Researcher: The target is an HPr family phosphocarrier protein from Desulfobacterales: MRSPDMYSANVVVSNKLGLHARPAAQIAKRAERARAGVWLISGNEEADAKSVISILMLACQRGTVVTIRAEHRMDIEVLNNIKALIENDSL

The starting binder is a nanobody: QVQLQESGGGLVQPGGSLTLSCAASGYSIIDAEMGWFRQAPGKENEGVAAIDPSGSSTTYADSVKGRFTISRDNAKDTVYLRMNSLKPEDTAIYYCASERYNPETRENELYWGQGTQVTVSS

Structure prediction before any mutation:
Amino acid sequence: MRSPDMYSANVVVSNKLGLHARPAAQIAKRAERARAGVWLISGNEEADAKSVISILMLACQRGTVVTIRAEHRMDIEVLNNIKALIENDSL
Amino acid sequence: QVQLQESGGGLVQPGGSLTLSCAASGYSIIDAEMGWFRQAPGKENEGVAAIDPSGSSTTYADSVKGRFTISRDNAKDTVYLRMNSLKPEDTAIYYCASERYNPETRENELYWGQGTQVTVSS
Repeated sequence: MRSPDMYSANVVVSNKLGLHARPAAQIAKRAERARAGVWLISGNEEADAKSVISILMLACQRGTVVTIRAEHRMDIEVLNNIKALIENDSL
Repeated sequence: QVQLQESGGGLVQPGGSLTLSCAASGYSIIDAEMGWFRQAPGKENEGVAAIDPSGSSTTYADSVKGRFTISRDNAKDTVYLRMNSLKPEDTAIYYCASERYNPETRENELYWGQGTQVTVSS
């Protein structure tokens, strides 16, 4: 059995405007491919990564550390795709 | 055609109250997550409040907790934002948003309203 750290990753928000509507929609679209739950966590707040409204309510600004958590190891590729979206300023 | 229409904005003095409404047409909100967002001039869009389809789970931005209340009336396809103890910092265009899973496309559908202006000044 893999440790919980294998199903989560920390990422720093690179986009100048933060996780605004455009990157939030892209994150949610990738998260829809997940077989189980995928979550974004910032401080004490948690958002379902499949929900644009929930992601936007996190209010993640540039430089914020966000934790991505997948509930199941089958979703590690979804987790990695979301990590890349949040790290990439070009989206 | 799906449309969200906000209303209830206006000019109000600090400490005053307003209630915003968002009426959906062409679509039922019974299965939708609903939210309020705002954008002040020169600032980023900010989440204000969200409410799940049943109305049992609500989320608020820290800056509005205890002052604003989101509620919904599914029979009228309307969501509300009651704003009390208004401050100049609450001045913004307020937008309604709706997010619903479409089982035919197997995707979430997100709709935005056109916004209503709230101005808080002495």

Modeller: All the structures and outcomes here come from computational predictions of the interface, not from measurements.

Researcher: Numbering the nanobody sequentially, what does E33S+E99K+N108K do?

Modeller: It ranks far worse than the starting design, our baseline, and has no reliable pose. Originally, the binder's Glu33 in CDR1 hydrogen-bonds to target Ser51 and Ser54. In CDR3, Glu99 bonds to target Ser51 and the backbone of Val52 and Ile53, and Asn108 to Glu32 and the Lys50 backbone. Disrupting this network may be the cause, but no single edit can be blamed.

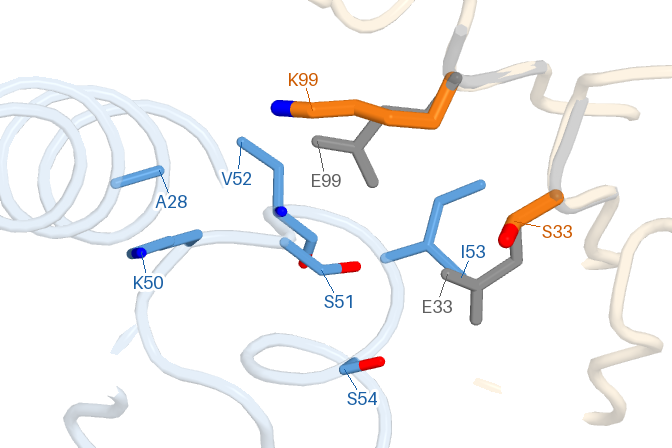
E99K and E33S, laid onto the earlier pose near target Ser51 to Ser54, with old side chains gray, new ones orange and target residues blue. Only one of the repeated predictions is pictured each time, with dashes for its possible hydrogen bonds; the text counts only contacts that most of the models share.

Researcher: What about L110I in CDR3?

Modeller: It ranks about the same, so the baseline stays. Leucine rests against target Val52 and Ile53, while isoleucine keeps only Val52. Either greasy side chain seems adequate here.

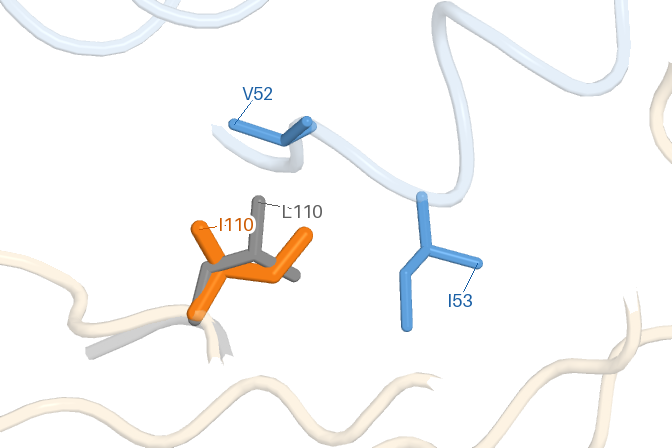
L110I beside target Val52 and Ile53.

Researcher: And E107Y, in the same loop?

Modeller: Predicted binding is essentially unchanged, and Glu107 stays. The glutamate has no consistent partner on the target. Tyrosine reaches target Glu32, but the added contact brings no evident benefit.

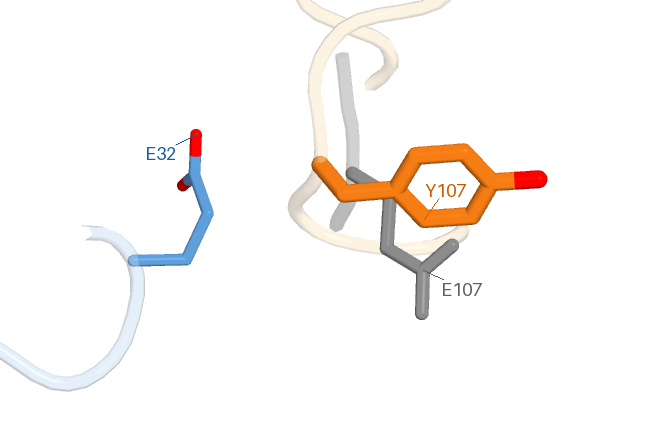
E107Y with target Glu32.

Researcher: How does E99L fare?

Modeller: It is predicted to impair binding. Leucine touches target Val52 but cannot make the glutamate's hydrogen bonds. The pose shifts, and the binder's Glu33 takes over the bonds to the Val52 and Ile53 backbone while giving up Ser54. That suggests this stretch of target backbone favors a hydrogen-bond acceptor.

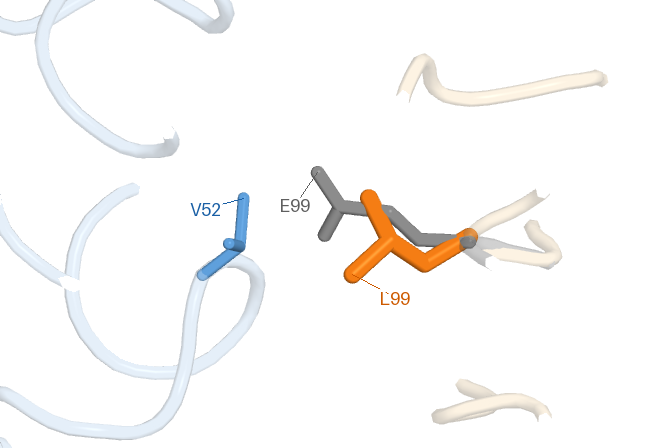
E99L near target Val52, with the old binder laid onto the new pose.

Researcher: What happens with A50D in CDR2?

Modeller: That ranks far worse. Alanine sits against target Met57, and aspartate touches both Met57 and Ile53. Pressing a charge onto these hydrophobic side chains probably costs it water without supplying a polar partner.

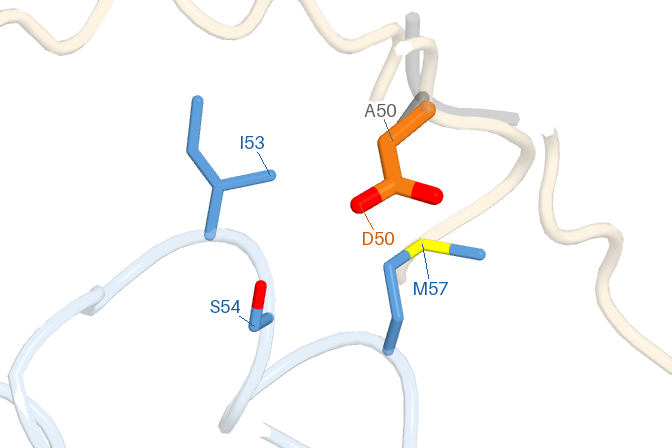
A50D with target Ile53, Ser54 and Met57.

Researcher: How about N108Y?

Modeller: The design ranks worse. Asn108's hydrogen bonds to target Glu32 and the Lys50 backbone disappear, and tyrosine only grazes Glu32. The ring apparently offers little in exchange.

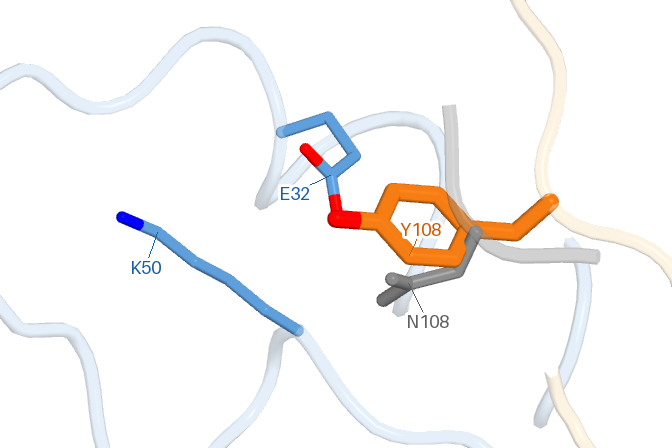
N108Y near target Glu32 and Lys50.

Researcher: What does S98D do in CDR3?

Modeller: The edit is predicted to impair binding. Both serine and aspartate only brush target Ile53. Elsewhere, the binder's Glu107 gains a salt bridge to target Lys29, and its Glu44 loses target Leu17. These contacts don't clearly explain the decline.

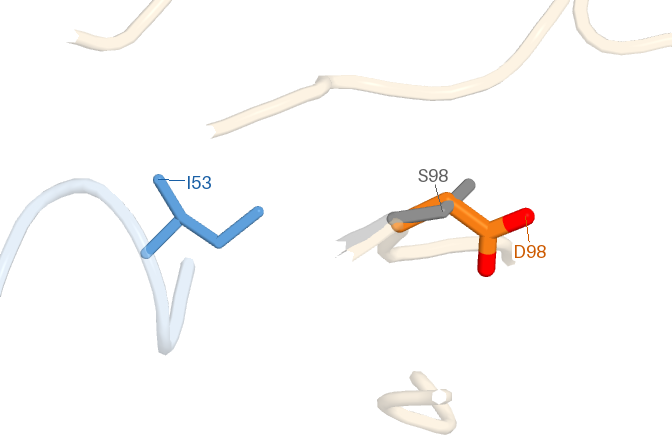
S98D beside target Ile53.

Researcher: And T59M+E99M+E107N together?

Modeller: They rank far worse. In CDR2, Met59 adds target Ser54 to threonine's contact with Met57, and in CDR3, Asn107 hydrogen-bonds to target Lys29. But Met99 lies against target Val52 and Ile53 without the glutamate's hydrogen bonds, and the binder's Glu44, Ala50 and Asn108 also lose contacts. The losses seem to outweigh the gains, though the edits' shares are unresolved.

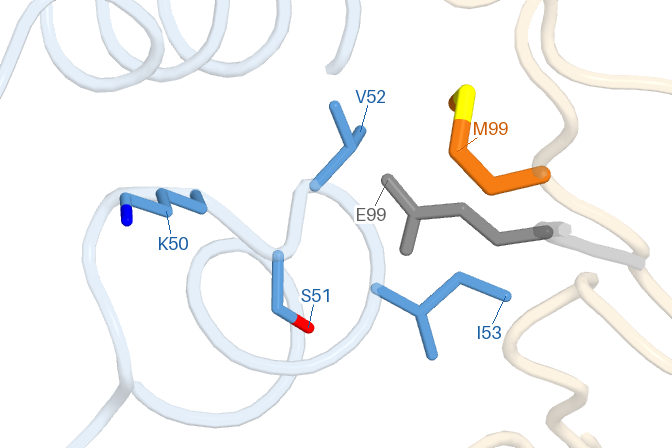
E99M with target Lys50, Ser51, Val52 and Ile53.

Researcher: What comes of E33H+E99W+E107K?

Modeller: A large predicted impairment of binding. The pose moves, neither His33 nor Lys107 holds a contact with the target, and Trp99 lands on target Met57. The hydrogen bonds that both glutamates made around target Ser51 are gone, which plausibly unseats the binder.

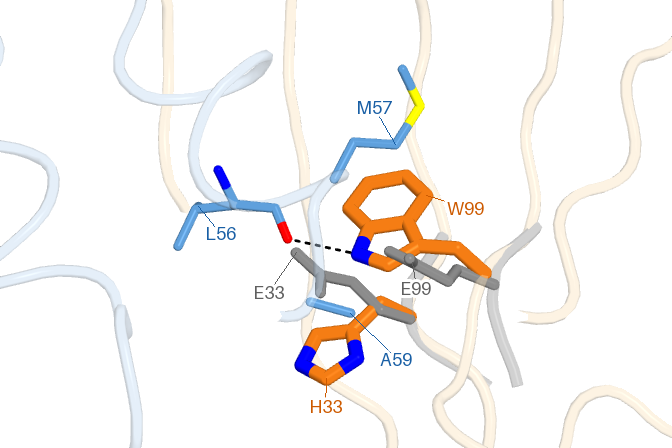
E99W and E33H near target Leu56, Met57 and Ala59, with the old binder laid onto the new pose.

Researcher: What about G35L in CDR1?

Modeller: It ranks far worse, with no dependable pose. Gly35 just skims target Ile53, so its lack of a side chain may leave room that Ile53 needs. Leucine would probably crowd that space.

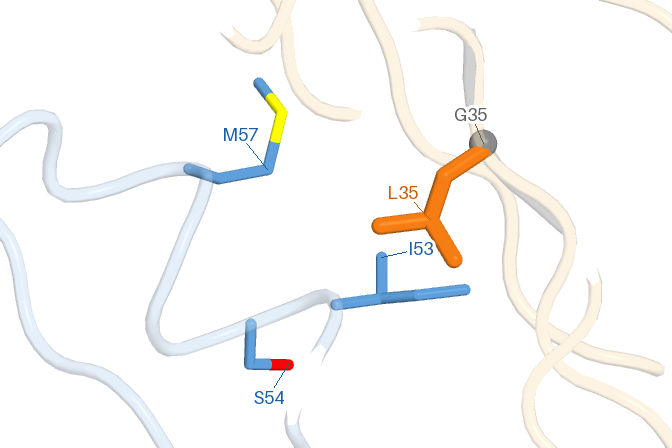
G35L, laid onto the earlier pose near target Ile53, Ser54 and Met57.

Researcher: Back at position 108, how does N108S do?

Modeller: It ranks level with the baseline, which stays. Serine hydrogen-bonds to target Glu32 but lacks asparagine's bond to the Lys50 backbone, so that bond looks dispensable.

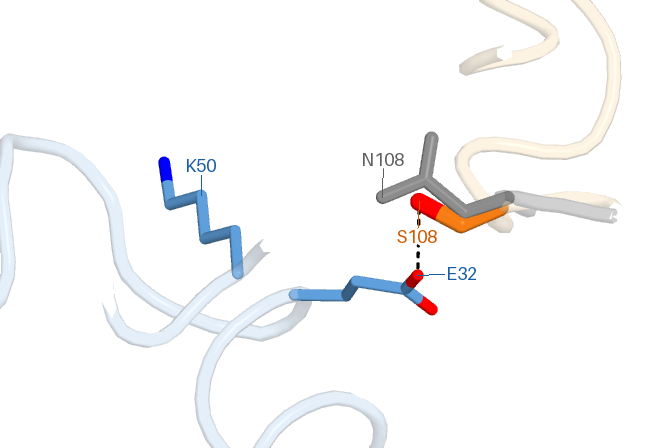
N108S near target Glu32 and Lys50.

Researcher: And N108D?

Modeller: This one is predicted to impair binding. Aspartate is almost the same shape as asparagine, but it loses the hydrogen bonds and puts a negative charge close to target Glu32. Repulsion is the likely explanation.

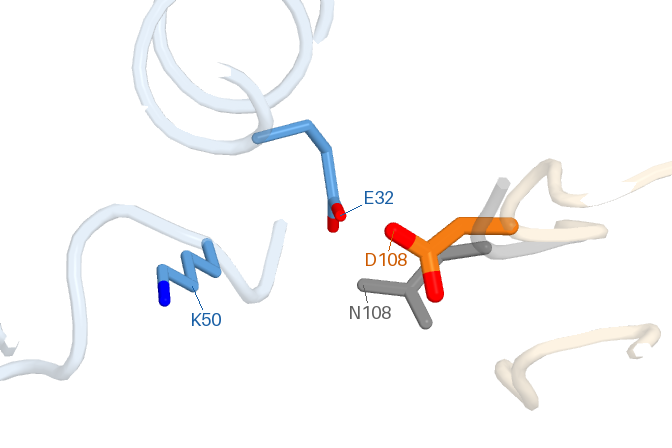
N108D near target Glu32 and Lys50.

Researcher: What does E99M do alone?

Modeller: It ranks worse. As with leucine, the pose shifts and the new side chain touches only target Val52, with none of the glutamate's hydrogen bonds. The binder's Glu33 also loses its bond to target Ser54. Hydrophobic packing seems a poor substitute for an acceptor here.

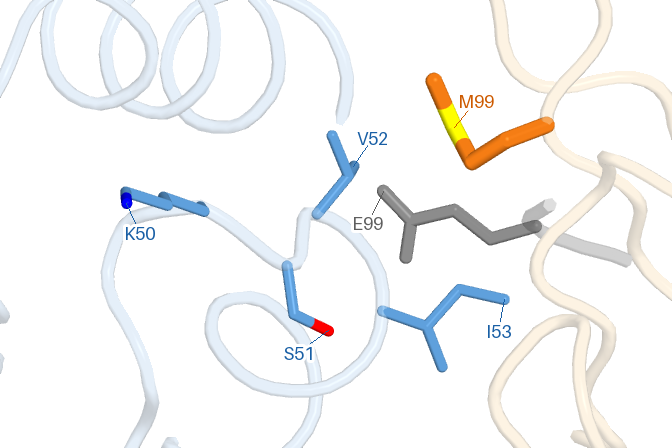
E99M with target Lys50, Ser51, Val52 and Ile53.

Researcher: How about S98G?

Modeller: It is predicted to improve binding and becomes the baseline. Like serine, glycine hardly meets target Ile53. Salt bridges appear from the binder's Lys65 to target Glu45 and from its Glu107 to target Lys29, while its Glu33 loses the bond to Ser51 and its Glu44 leaves Leu17. Glycine may let CDR3 settle differently. The Lys29 bridge alone is unlikely to explain the gain, since S98D forms it too.

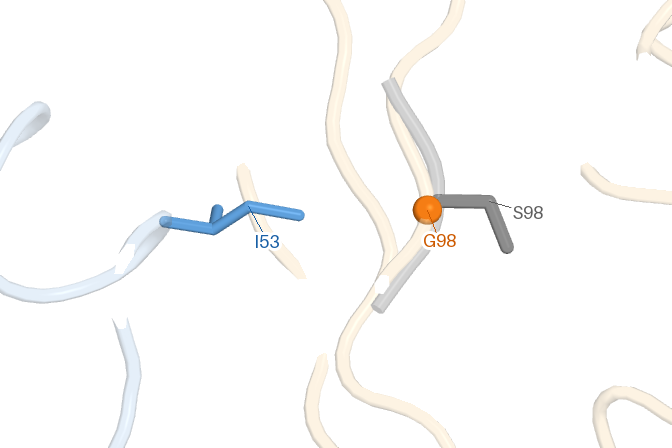
S98G beside target Ile53.

Researcher: With Gly98 in place, what does N108P do?

Modeller: The ranking barely moves, so Asn108 stays. Proline trades hydrogen bonds to target Glu32 and Lys50 for packing against Ala25, Ala28, Lys29 and Val52, while the binder's Ala97 loses target Ile53. A compact nonpolar residue appears to serve as well as a small, neutral polar one.

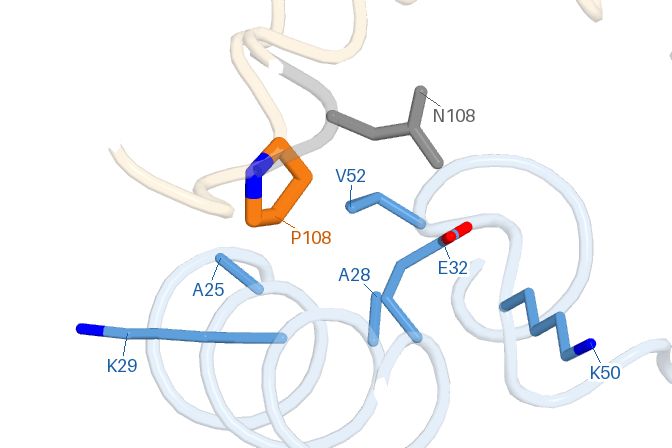
N108P among target Ala25, Ala28, Lys29, Glu32, Lys50 and Val52.

Researcher: And E33S+A97W+G98W?

Modeller: That combination ranks far worse and yields no trustworthy pose. In the baseline, the binder's Glu33, Ala97 and, marginally, Gly98 all meet target Ile53, and Glu33 bonds to Ser54. Two tryptophans may overfill the space around Ile53, but their effect can't be separated from the serine's.

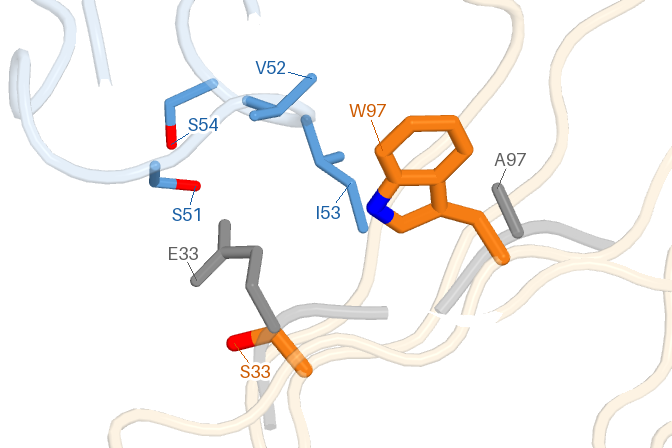
A97W and E33S near target Ser51, Val52, Ile53 and Ser54.

Researcher: What about E33W?

Modeller: It ranks better and joins Gly98 in the baseline. The glutamate touches target Ile53 and hydrogen-bonds to Ser54, whereas tryptophan lies across Asp48, Ser51 and Ser54. The broad ring probably covers this surface better, and it removes a negative charge from the neighborhood of target Asp48.

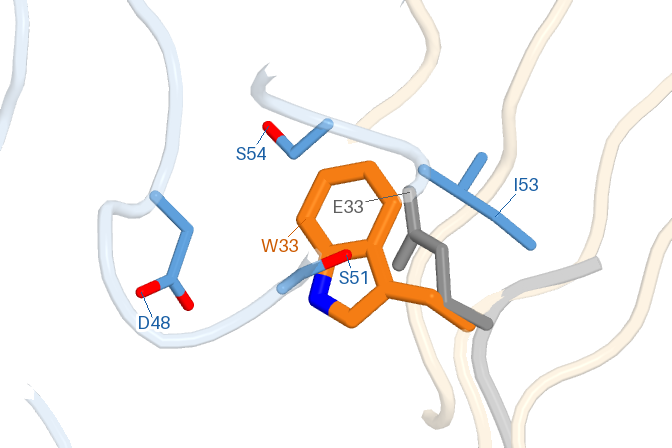
E33W with target Asp48, Ser51, Ile53 and Ser54.

Researcher: How does T59S fare?

Modeller: There is no clear change in predicted binding, and Thr59 stays. Threonine leans on target Met57, which serine scarcely reaches, so that contact seems to contribute little.

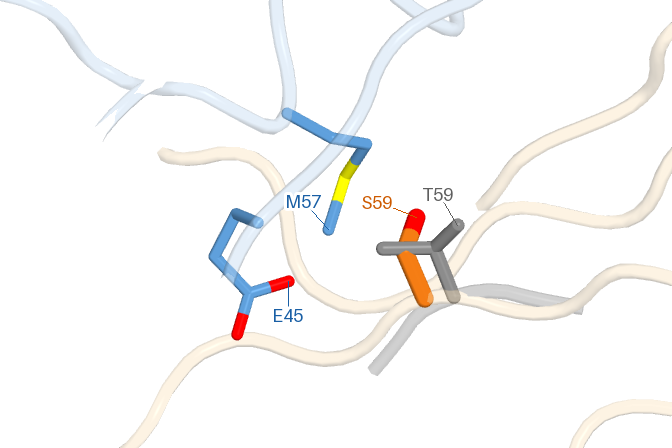
T59S near target Glu45 and Met57.

Researcher: And E99D+Y101F+N108P, all in CDR3?

Modeller: Together they are predicted to improve binding, and they are kept. Asp99 preserves the glutamate's hydrogen bonds to target Ser51 and the Val52 and Ile53 backbone. Phe101 rests on target Glu32, where tyrosine has no lasting contact. Pro108 exchanges a bond to Glu32 for packing on target Ala25, Ala28 and Lys29. The binder's Trp33 and Leu110 also gain target Ile53 and Val52, respectively. A snugger loop is plausible, but no one edit earns the credit, and proline alone is neutral on an earlier baseline.

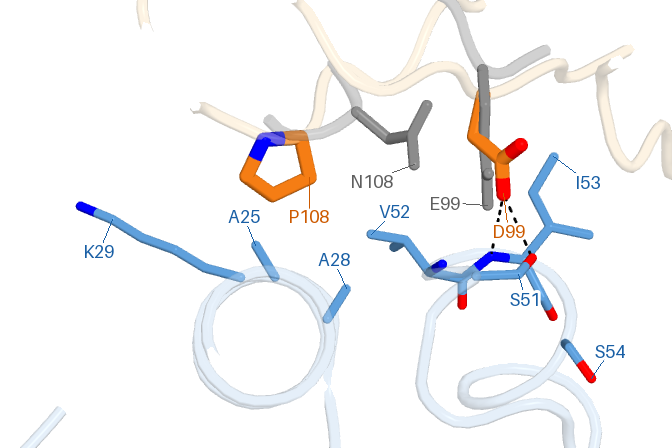
E99D and N108P with target Ala25, Ala28, Lys29 and Ser51 to Ser54.

Researcher: Which design is best overall?

Modeller: The one carrying E33W+S98G+E99D+Y101F+N108P, which ranks far better than the start and has a confidently predicted interface: QVQLQESGGGLVQPGGSLTLSCAASGYSIIDAWMGWFRQAPGKENEGVAAIDPSGSSTTYADSVKGRFTISRDNAKDTVYLRMNSLKPEDTAIYYCAGDRFNPETREPELYWGQGTQVTVSS

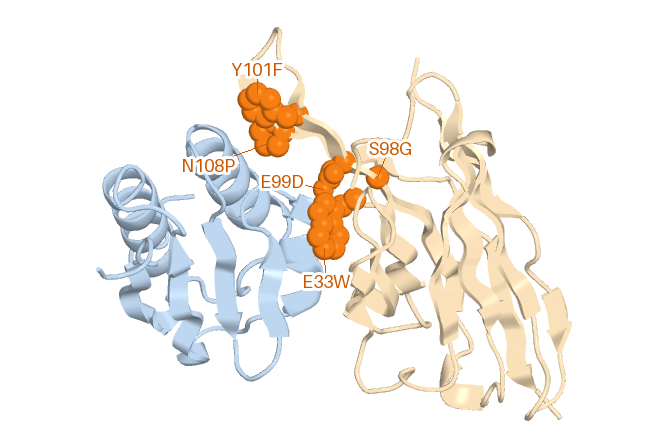
The final complex, with the target pale blue, the binder pale orange and side chains that differ from the start as orange spheres.

Researcher: What does this target want from a binder?

Modeller: The predictions favor an acidic hydrogen-bond acceptor at binder position 99, facing target Ser51 and the backbone of Val52 and Ile53. Around it, the binder's Phe37, Ala50, Ala97 and Leu110 supply nonpolar contacts to the target helix bearing Val52, Ile53, Leu56 and Met57. Tryptophan at 33 covers target Asp48, Ser51 and Ser54, and glycine is favored at both 35 and 98.

Toward the edges, position 108 suits a compact, uncharged residue, and Phe101 meets target Glu32. Salt bridges join the binder's Lys65 to target Glu45 and its Glu107 to target Lys29, although the binder's Asp62 remains close to the like-charged Glu45.

The predictions argue against hydrophobic replacements at binder position 99, added bulk at 35, tyrosine at 108, and aspartate at 50, 98 or 108.